Q: What surface of the target does the binder cover?

A: The target is an IclR-ED domain-containing protein from Isosphaeraceae. The binder, a nanobody, covers a largely hydrophobic patch of helices and strands, along with a neighbouring loop that offers exposed backbone, a glutamate and a phenylalanine.

Q: Here is the target sequence: MRLASGKDDTPAKNAASEWSEIRRRMEELGVGRFWVEGEFGGPVTFRCVVPVIGDRAVSQHFEAEGQDLVSAAQDALRRIALWRATEPAS

And here is the starting nanobody: QVKLEESGGGSVQAGGSLRLSCAASGHTYSIYSMGWFRQVPGKEREGVARILTLYDIPWYADSVRDRFTISQDNAKNTVYLQMNSLKLEDTAIYYCTLSKGYNLRTPSPDEVWGQGTQVTVSS

The predicted pose of the binder on its target:
């Protein structure tokens, strides 16, 4: 990541800060590996895997699309949170 | 005009390590990917490891995931590929690349390619 001396790329700093918060939420929700894809100017796809509570050998996959990484990831995390709320305790 | 300055590479015995470096200049992109593709003569280029620099998100080909580590030094606009536990199959020309966007696995139409660095692993 490059920020030129005396150059403040404010939209990029906001995106990096928002991403740090998303990483924190991912840890809270137990997200494992994740992947990002998207062409410049096009939609961004976020994919990840989350271990199933009660059976850690099994993982659930989540995928969401958005106009940027933060949006796509937030949508996926929302789906994970909903899934966790309906998942059996054991 | 984007310029990529590559360094590192060379010859090593199997099991050894090498470190590649690539410094980028001549661009002001906020969201871009950098890293390496490699090519064995007679075969198609394949992705090795790349990083989405703004977010510090790495991607690795399955064949290297546990052995190679990509990292960056933002102050130097430089990415590094630490290659450990090298195998004969890792012998190839390694190209530093840069493109706008989020794609890490495949080349984009606007991909910038370095001149390439030979890595040779011998038994």
């Amino acid at each position: 990541m490059r920020l030129a001396s005396g150059k403040d790329d404010t939209p990029a700093k906001n995106a990096a800060s928002e991403w740090s918060e998303i990483r924190r939420r991912m840890e809270e929700l137990g997200v494992g590996r994740f992947w990002v894809e998207g062409e410049f100017g096009g939609p961004v796809t976020f994919r990840c895997v989350v271990p199933v509570i009660g059976d850690r050998a099994v993982s659930q996959h989540f995928e969401a699309e958005g106009q940027d990484l933060v949006s796509a990831a937030q949508d996926a995390l929302r789906r994970i949170a909903l899934w966790r709320a309906t998942e059996p305790a054991s | 005009q984007v310029k990529l300055e590559e360094s590192g590479g060379g010859s090593v015995q199997a099991g050894g390590s090498l470190r590649l470096s690539c410094a980028a200049s001549g661009h002001t992109y906020s969201i871009y990917s950098m890293g390496w593709f490699r090519q064995v003569p007679g075969k198609e280029r394949e992705g090795v490891a790349r990083i989405l620099t703004l977010y510090d998100i790495p991607w690795y080909a399955d064949s290297v995931r546990d052995r190679f580590t990509i990292s960056q030094d933002n102050a130097k606009n430089t990415v590094y590929l630490q290659m450990n536990s090298l195998k004969l199959e890792d012998t190839a020309i390694y190209y530093c690349t840069l493109s706008k966007g989020y794609n890490l696995r495949t080349p984009s139409p606007d991909e910038v390619w370095g001149q390439g660095t030979q890595v040779t692993v011998s038994s």

How do they meet?

A: Every structure and outcome here is computed, and none is measured. Numbering is sequential along each chain and follows no antibody scheme.

In the binder's CDR2 loop, L54 rests on target A12 and A16, Y55 on A15, W19 and L69, and I57 on W19 and F34. In CDR3, K100 lies against target F40. Binder Y102 covers target V36, G38, V44 and L69, with a backbone-to-backbone hydrogen bond to G38, while binder N103 hydrogen-bonds to E39 and the G38 backbone. Framework R65 sits near a like charge, target R33.

Q: What happens with the binder swaps Y32F, Y55K and G101L?

A: Predicted affinity is far lower, and no reliable binding pose emerges. Y32 in CDR1 has no stable contact to lose, but lysine brings a charge to Y55's hydrophobic site, and leucine adds bulk where G101 skims target G38, E39 and F40. Either could hurt, though this step cannot separate them.

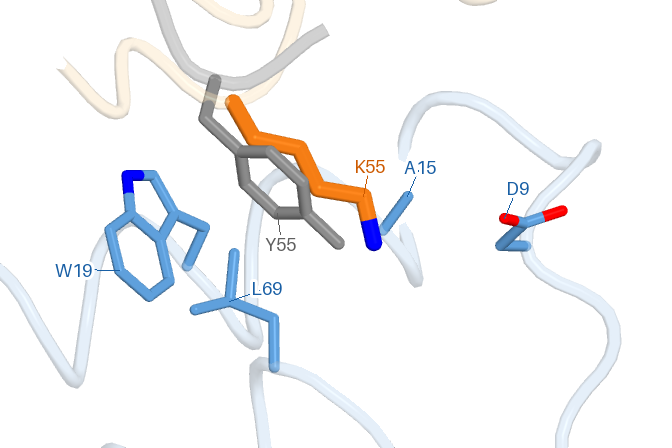
Y55K is shown near target D9, A15, W19 and L69, with the old side chain gray, the new one orange and target residues blue. Each close-up shows one of several predicted models, with close polar atoms joined by dashes; the discussion ignores those that don't recur across predictions.

Q: How does L54W fare?

A: It ranks lower than the starting design. Leucine sits against target A12 and A16, whereas tryptophan leaves them for P11 in a loop. The large double ring may fit poorly against the shallow alanine surface.

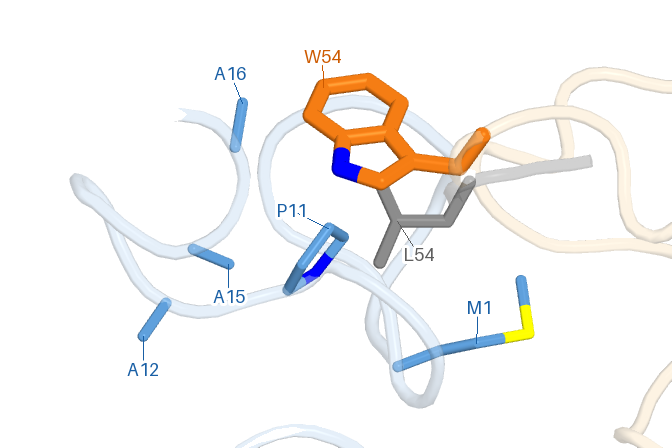
L54W is shown with target M1, P11, A12, A15 and A16.

Q: What about G101W?

A: This swap is expected to reduce affinity greatly. Tryptophan presses on target G38 and E39, which glycine only brushes, and the binder shifts. New contacts form, including binder I31 against F40 and a backbone hydrogen bond from K100 to F40. However, K100 loses its packing there, Y102 leaves target L69, and N103 loses its bond to E39. Bulk here seems to displace CDR3.

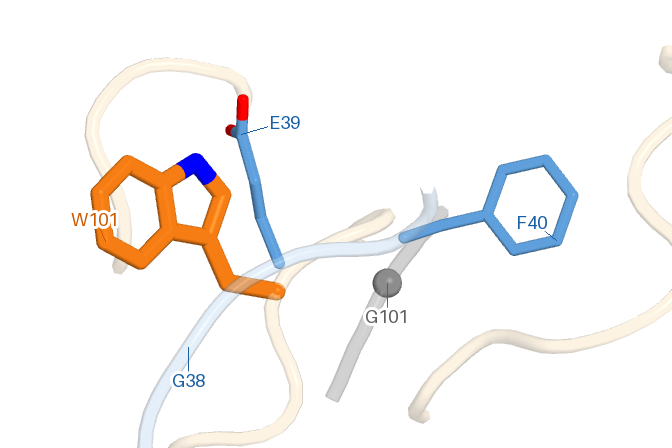
G101W appears beside target G38, E39 and F40.

Q: And Y102R?

A: It is predicted to be severely damaging. The binder adopts a different pose, in which tyrosine's contacts with target V36, G38, V44 and L69 give way to a backbone hydrogen bond with F40. A flexible, charged arginine is probably a poor substitute for a ring among valines and leucine.

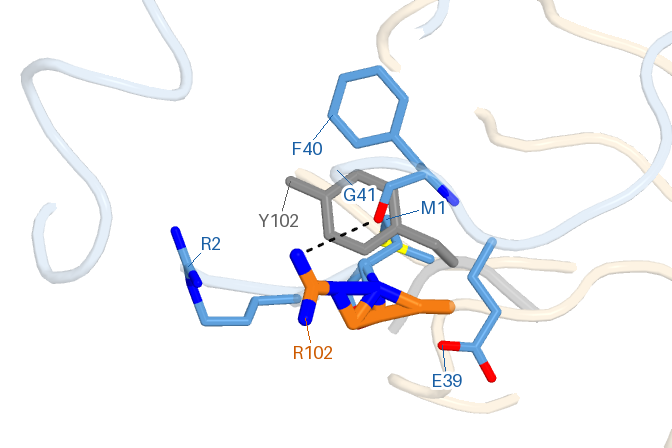
Y102R is shown near target E39, F40 and G41, with the old binder laid onto the new pose.

Q: What do Y55M, K100A and G101M do together?

A: The design ranks far lower and has no dependable placement on the target. It gives up the ring against target W19, shortens the side chain against F40 and adds bulk at the glycine. The share of each swap is unknown.

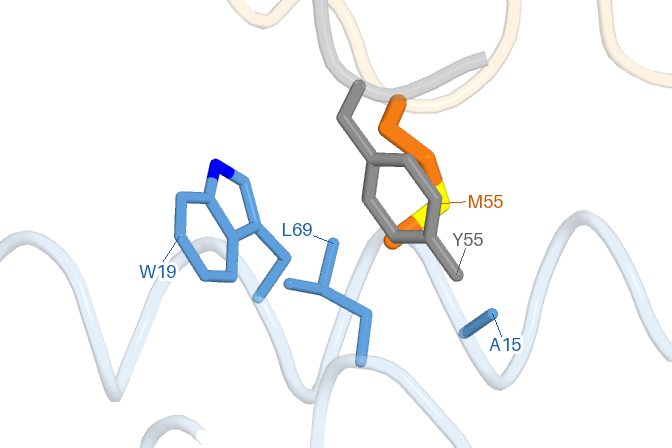
Y55M appears with target A15, W19 and L69.

Q: How does Y55T compare with the running best?

A: Predicted affinity is lower. Threonine still touches target W19 and gains a hydrogen bond to it involving backbone, but no longer reaches A15 or L69. As the pose shifts, binder Y102 trades L69 for E39 and F40, and N103 loses its bond to G38. Binder R65 moves away from target R33, yet this apparently cannot offset losing tyrosine's broad surface.

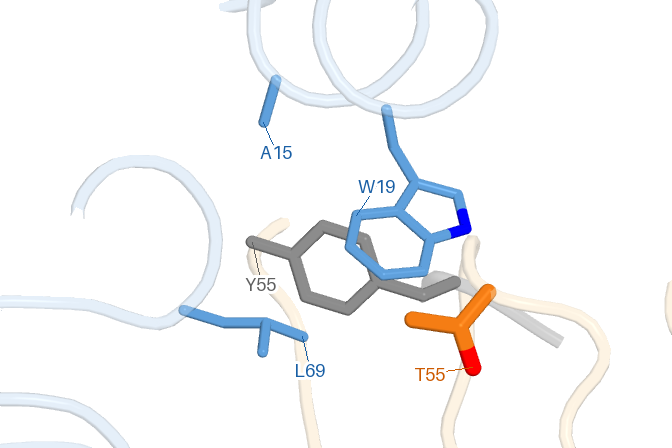
Y55T is drawn against target A15, W19 and L69.

Q: What does L54F do?

A: It is expected to enhance affinity, and this design becomes the running best. Phenylalanine lies on target A15 and A16, where leucine meets A12 and A16. Alanines leave a helix surface open, and a single flat ring plausibly covers it better than either leucine or the bulkier tryptophan.

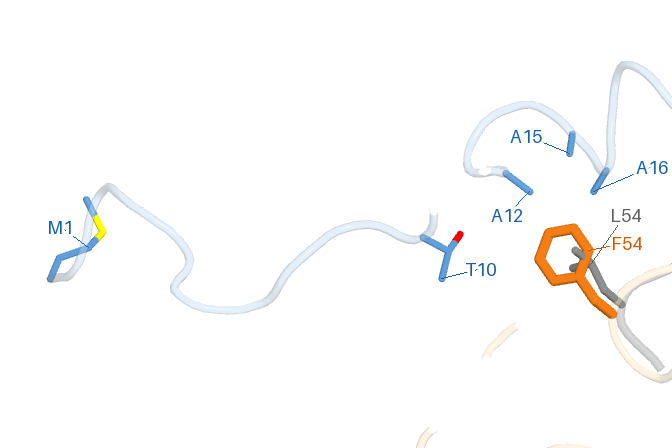
L54F is shown with target M1, T10, A12, A15 and A16.

Q: And S108H?

A: It ranks far below the running best. Serine in CDR3 grazes target E39, and histidine grazes E39 and F40. The larger change is nearby: binder Y102 loses its backbone bond to G38, and N103 loses its bonds to G38 and E39. The bigger side chain may disturb how the two loops align.

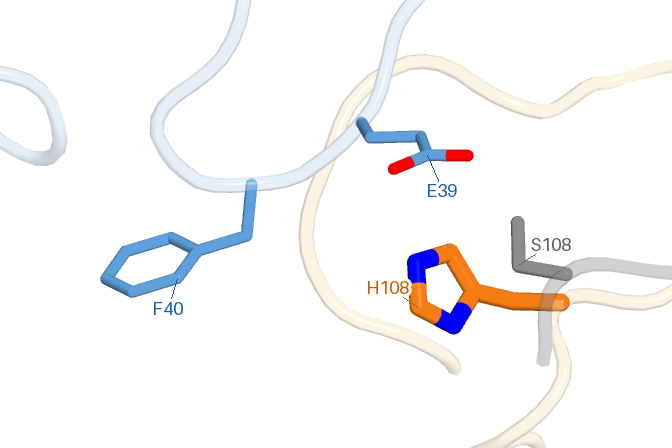
S108H appears beside target E39 and F40.

Q: What comes of S30N, Y55S and Y102K?

A: Predicted affinity is much lower, with no credible pose. Binder S30 only brushes target T10, so the tyrosines are the likelier cause. In the running best, Y55 covers target W19 and L69, and Y102 covers V36, E37, G38 and V44. Small serine and charged lysine would both replace that packing poorly.

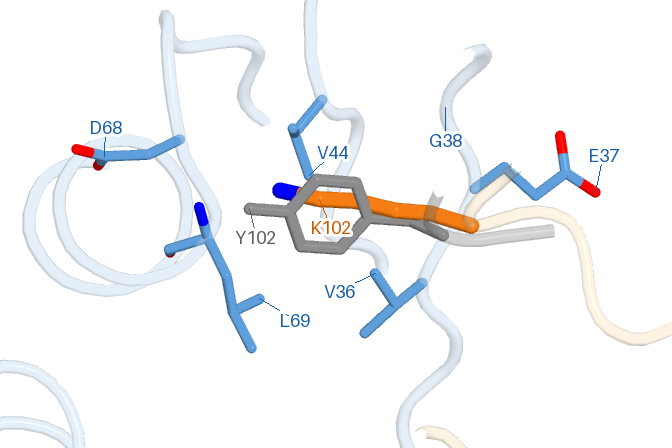
Y102K is shown near target V36, E37, G38 and V44, with the variant laid onto the earlier design's pose.

Q: How about F54Y, G101P and Y102N?

A: This step is predicted to be highly damaging, and the binder's position becomes uncertain. It adds a hydroxyl by the target's helical alanines, stiffens the CDR3 backbone with proline and removes the ring over target V36 and V44. Any of these might contribute.

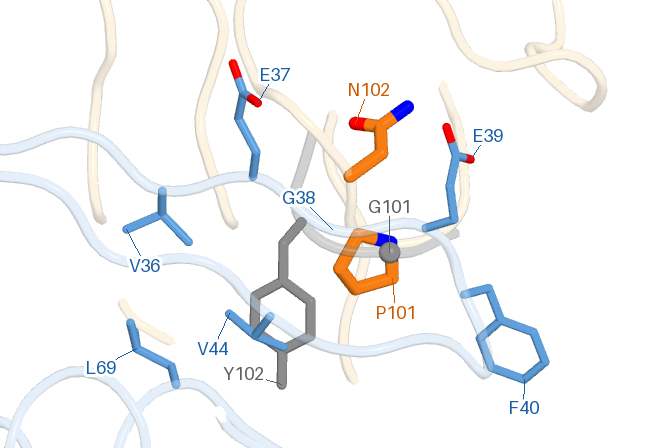
Y102N and G101P are shown near target V36, G38, F40 and V44, with the variant laid onto the earlier design's pose.

Q: What about I57L, G101N and Y102F?

A: Together they are expected to reduce affinity sharply. Leucine keeps target W19 and F34, phenylalanine keeps V36, V44 and the G38 backbone bond, and asparagine adds its own bond to G38. But the pose shifts, binder K100 leaves F40, and N103 loses its hydrogen bonds. The resemblance to G101W suggests crowding at position 101, without proving it.

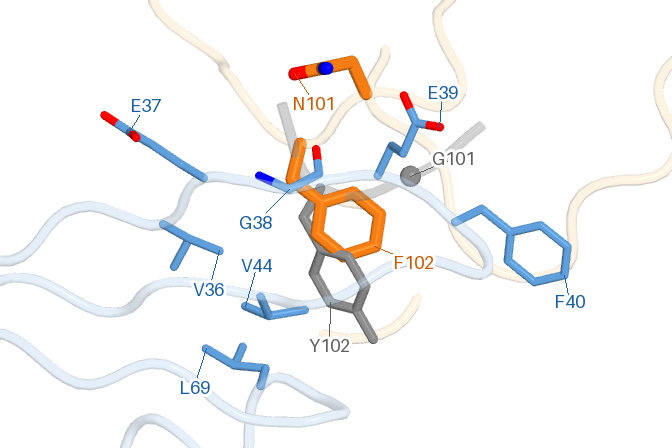
Y102F and G101N appear with target V36, G38, E39, F40 and V44.

Q: How does D110N fare?

A: It is predicted to be advantageous, and joins L54F in the running best. The CDR3 aspartate has no lasting target contact, and asparagine only grazes F40, so contacts explain little. Removing a negative charge may ease the approach to the loop bearing target E39.

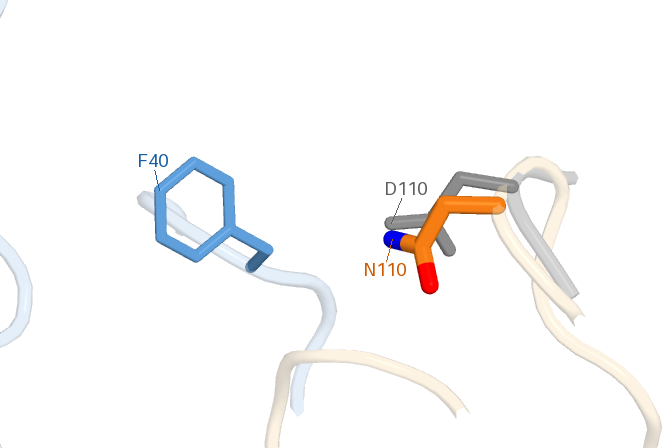
D110N is shown beside target F40.

Q: And Y102F, N103R and P109D?

A: The variant ranks far lower, without a trustworthy pose. It drops the Y102 hydroxyl, replaces the asparagine that bonds to target G38 and E39, and puts an acid where P109 brushes E39. Lost hydrogen bonds and charge repulsion are both plausible causes.

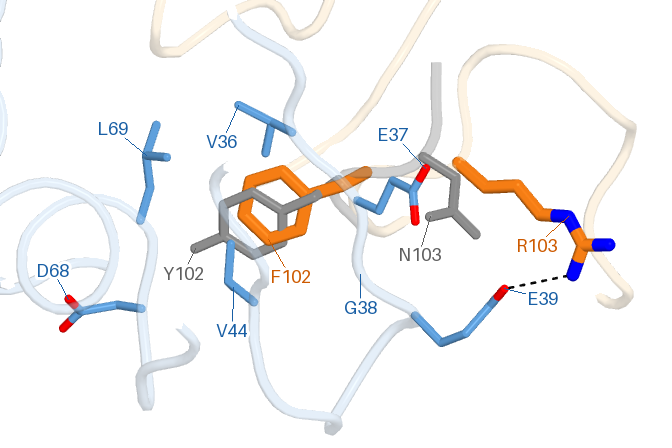
Y102F and N103R are drawn with target V36, G38, E39, V44 and L69.

Q: What do S33I, P58I and K100R do?

A: Predicted affinity is higher, and all three enter the running best. Positions 33 in CDR1 and 58 in CDR2 make no consistent target contact before or after. Arginine, like lysine, lies on target F40, and a salt bridge from binder D62 to target R33 disappears. The contacts do not explain the gain. Arginine's flat end may suit the aromatic ring, or the isoleucines may steady the loops.

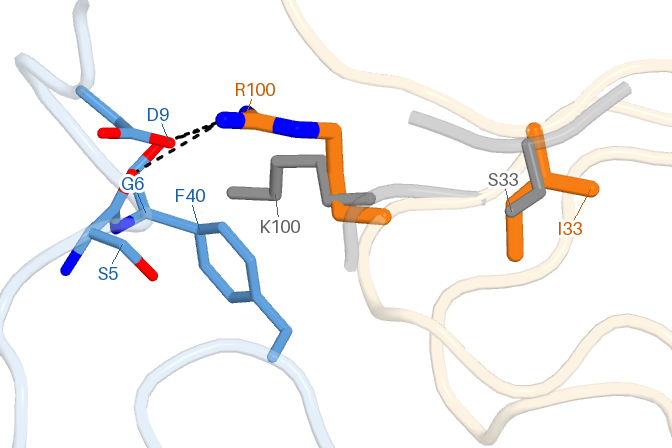
K100R and S33I appear with target S5, G6, D9 and F40.

Q: What happens with L52A?

A: A large drop in affinity is predicted. This CDR2 leucine only skims target V36, and alanine only skims F40, so direct contact hardly accounts for it. Leucine may support the binder's own loops in their binding shape.

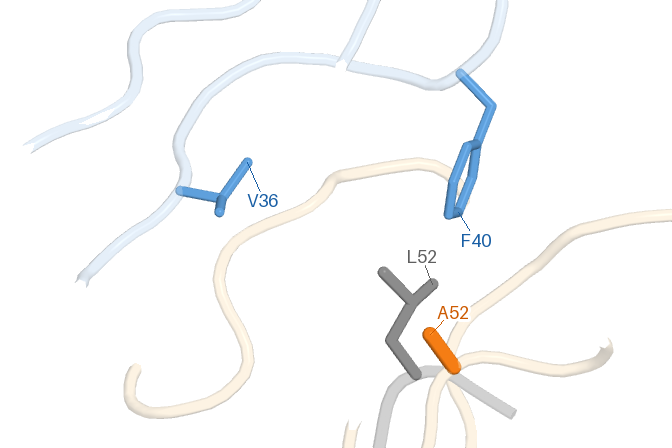
L52A is shown with target V36 and F40.

Q: How about F54S, Y55L and R100L?

A: They are predicted to be very damaging. Serine loses F54's contacts with target P11, A15 and A16. L55 touches A16 and W19 but lacks the L69 contact and the hydrogen bond to W19, while L100 stays on F40. The binder shifts, and although Y102 gains contacts, S30 and I31 leave target P11. Losing the CDR2 rings probably loosens the hold on the helix.

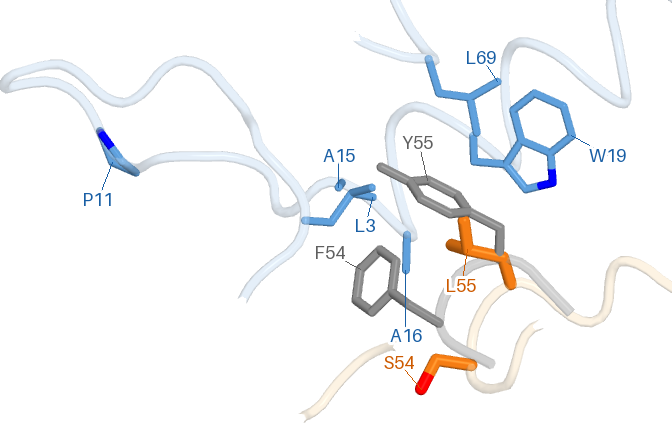
Y55L and F54S are drawn with target P11, A15, A16, W19 and L69.

Q: And F54Y, Y55I and N110Y?

A: This design ranks far below the running best. Y54 meets target K13 and A16, giving up P11 and A15. I55 retains only packing against W19, and Y110 loses the light touch on F40. In the shifted pose, binder S30 and I31 leave P11, and N103 loses its bond to E39. The shorter reach at position 55 recalls Y55T, though no swap is isolated.

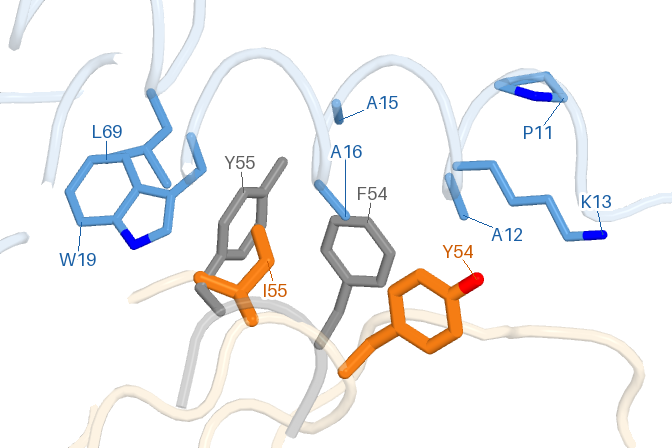
F54Y and Y55I appear with target P11, K13, A15, A16, W19 and L69.

Q: Which design is best overall?

A: The one carrying S33I, L54F, P58I, K100R and D110N. It ranks far higher than the start, and its interface is predicted with confidence.

Its sequence is: QVKLEESGGGSVQAGGSLRLSCAASGHTYSIYIMGWFRQVPGKEREGVARILTFYDIIWYADSVRDRFTISQDNAKNTVYLQMNSLKLEDTAIYYCTLSRGYNLRTPSPNEVWGQGTQVTVSS

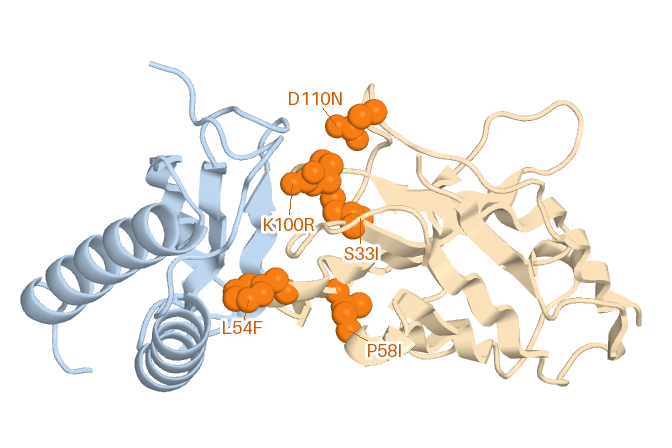
The whole final complex is shown with the target pale blue, the binder pale orange and side chains that differ from the start as orange spheres.

Q: What does this target want from a binder?

A: The predictions favor aromatic packing beside a well-aligned, hydrogen-bonded loop. In CDR2, that means phenylalanine at 54 over target P11, A15 and A16, tyrosine at 55 across W19 and L69, and a hydrophobic residue such as I57 against W19 and F34. Binder S30 and I31 also cover P11.

In CDR3, they favor tyrosine at 102 against target E37, G38 and V44, with its backbone bonded to G38, and asparagine at 103 bonded to G38 and E39. A long side chain such as R100 covers F40, and neutral asparagine is preferred to aspartate at 110. R100, I33 and I58 are supported only as a group.

The predictions argue against tryptophan at 54, a small residue at 55, a positive charge at 102, and added bulk at G101 or S108. They also favor keeping L52, since even a residue with little target contact may hold the rest of the interface in place.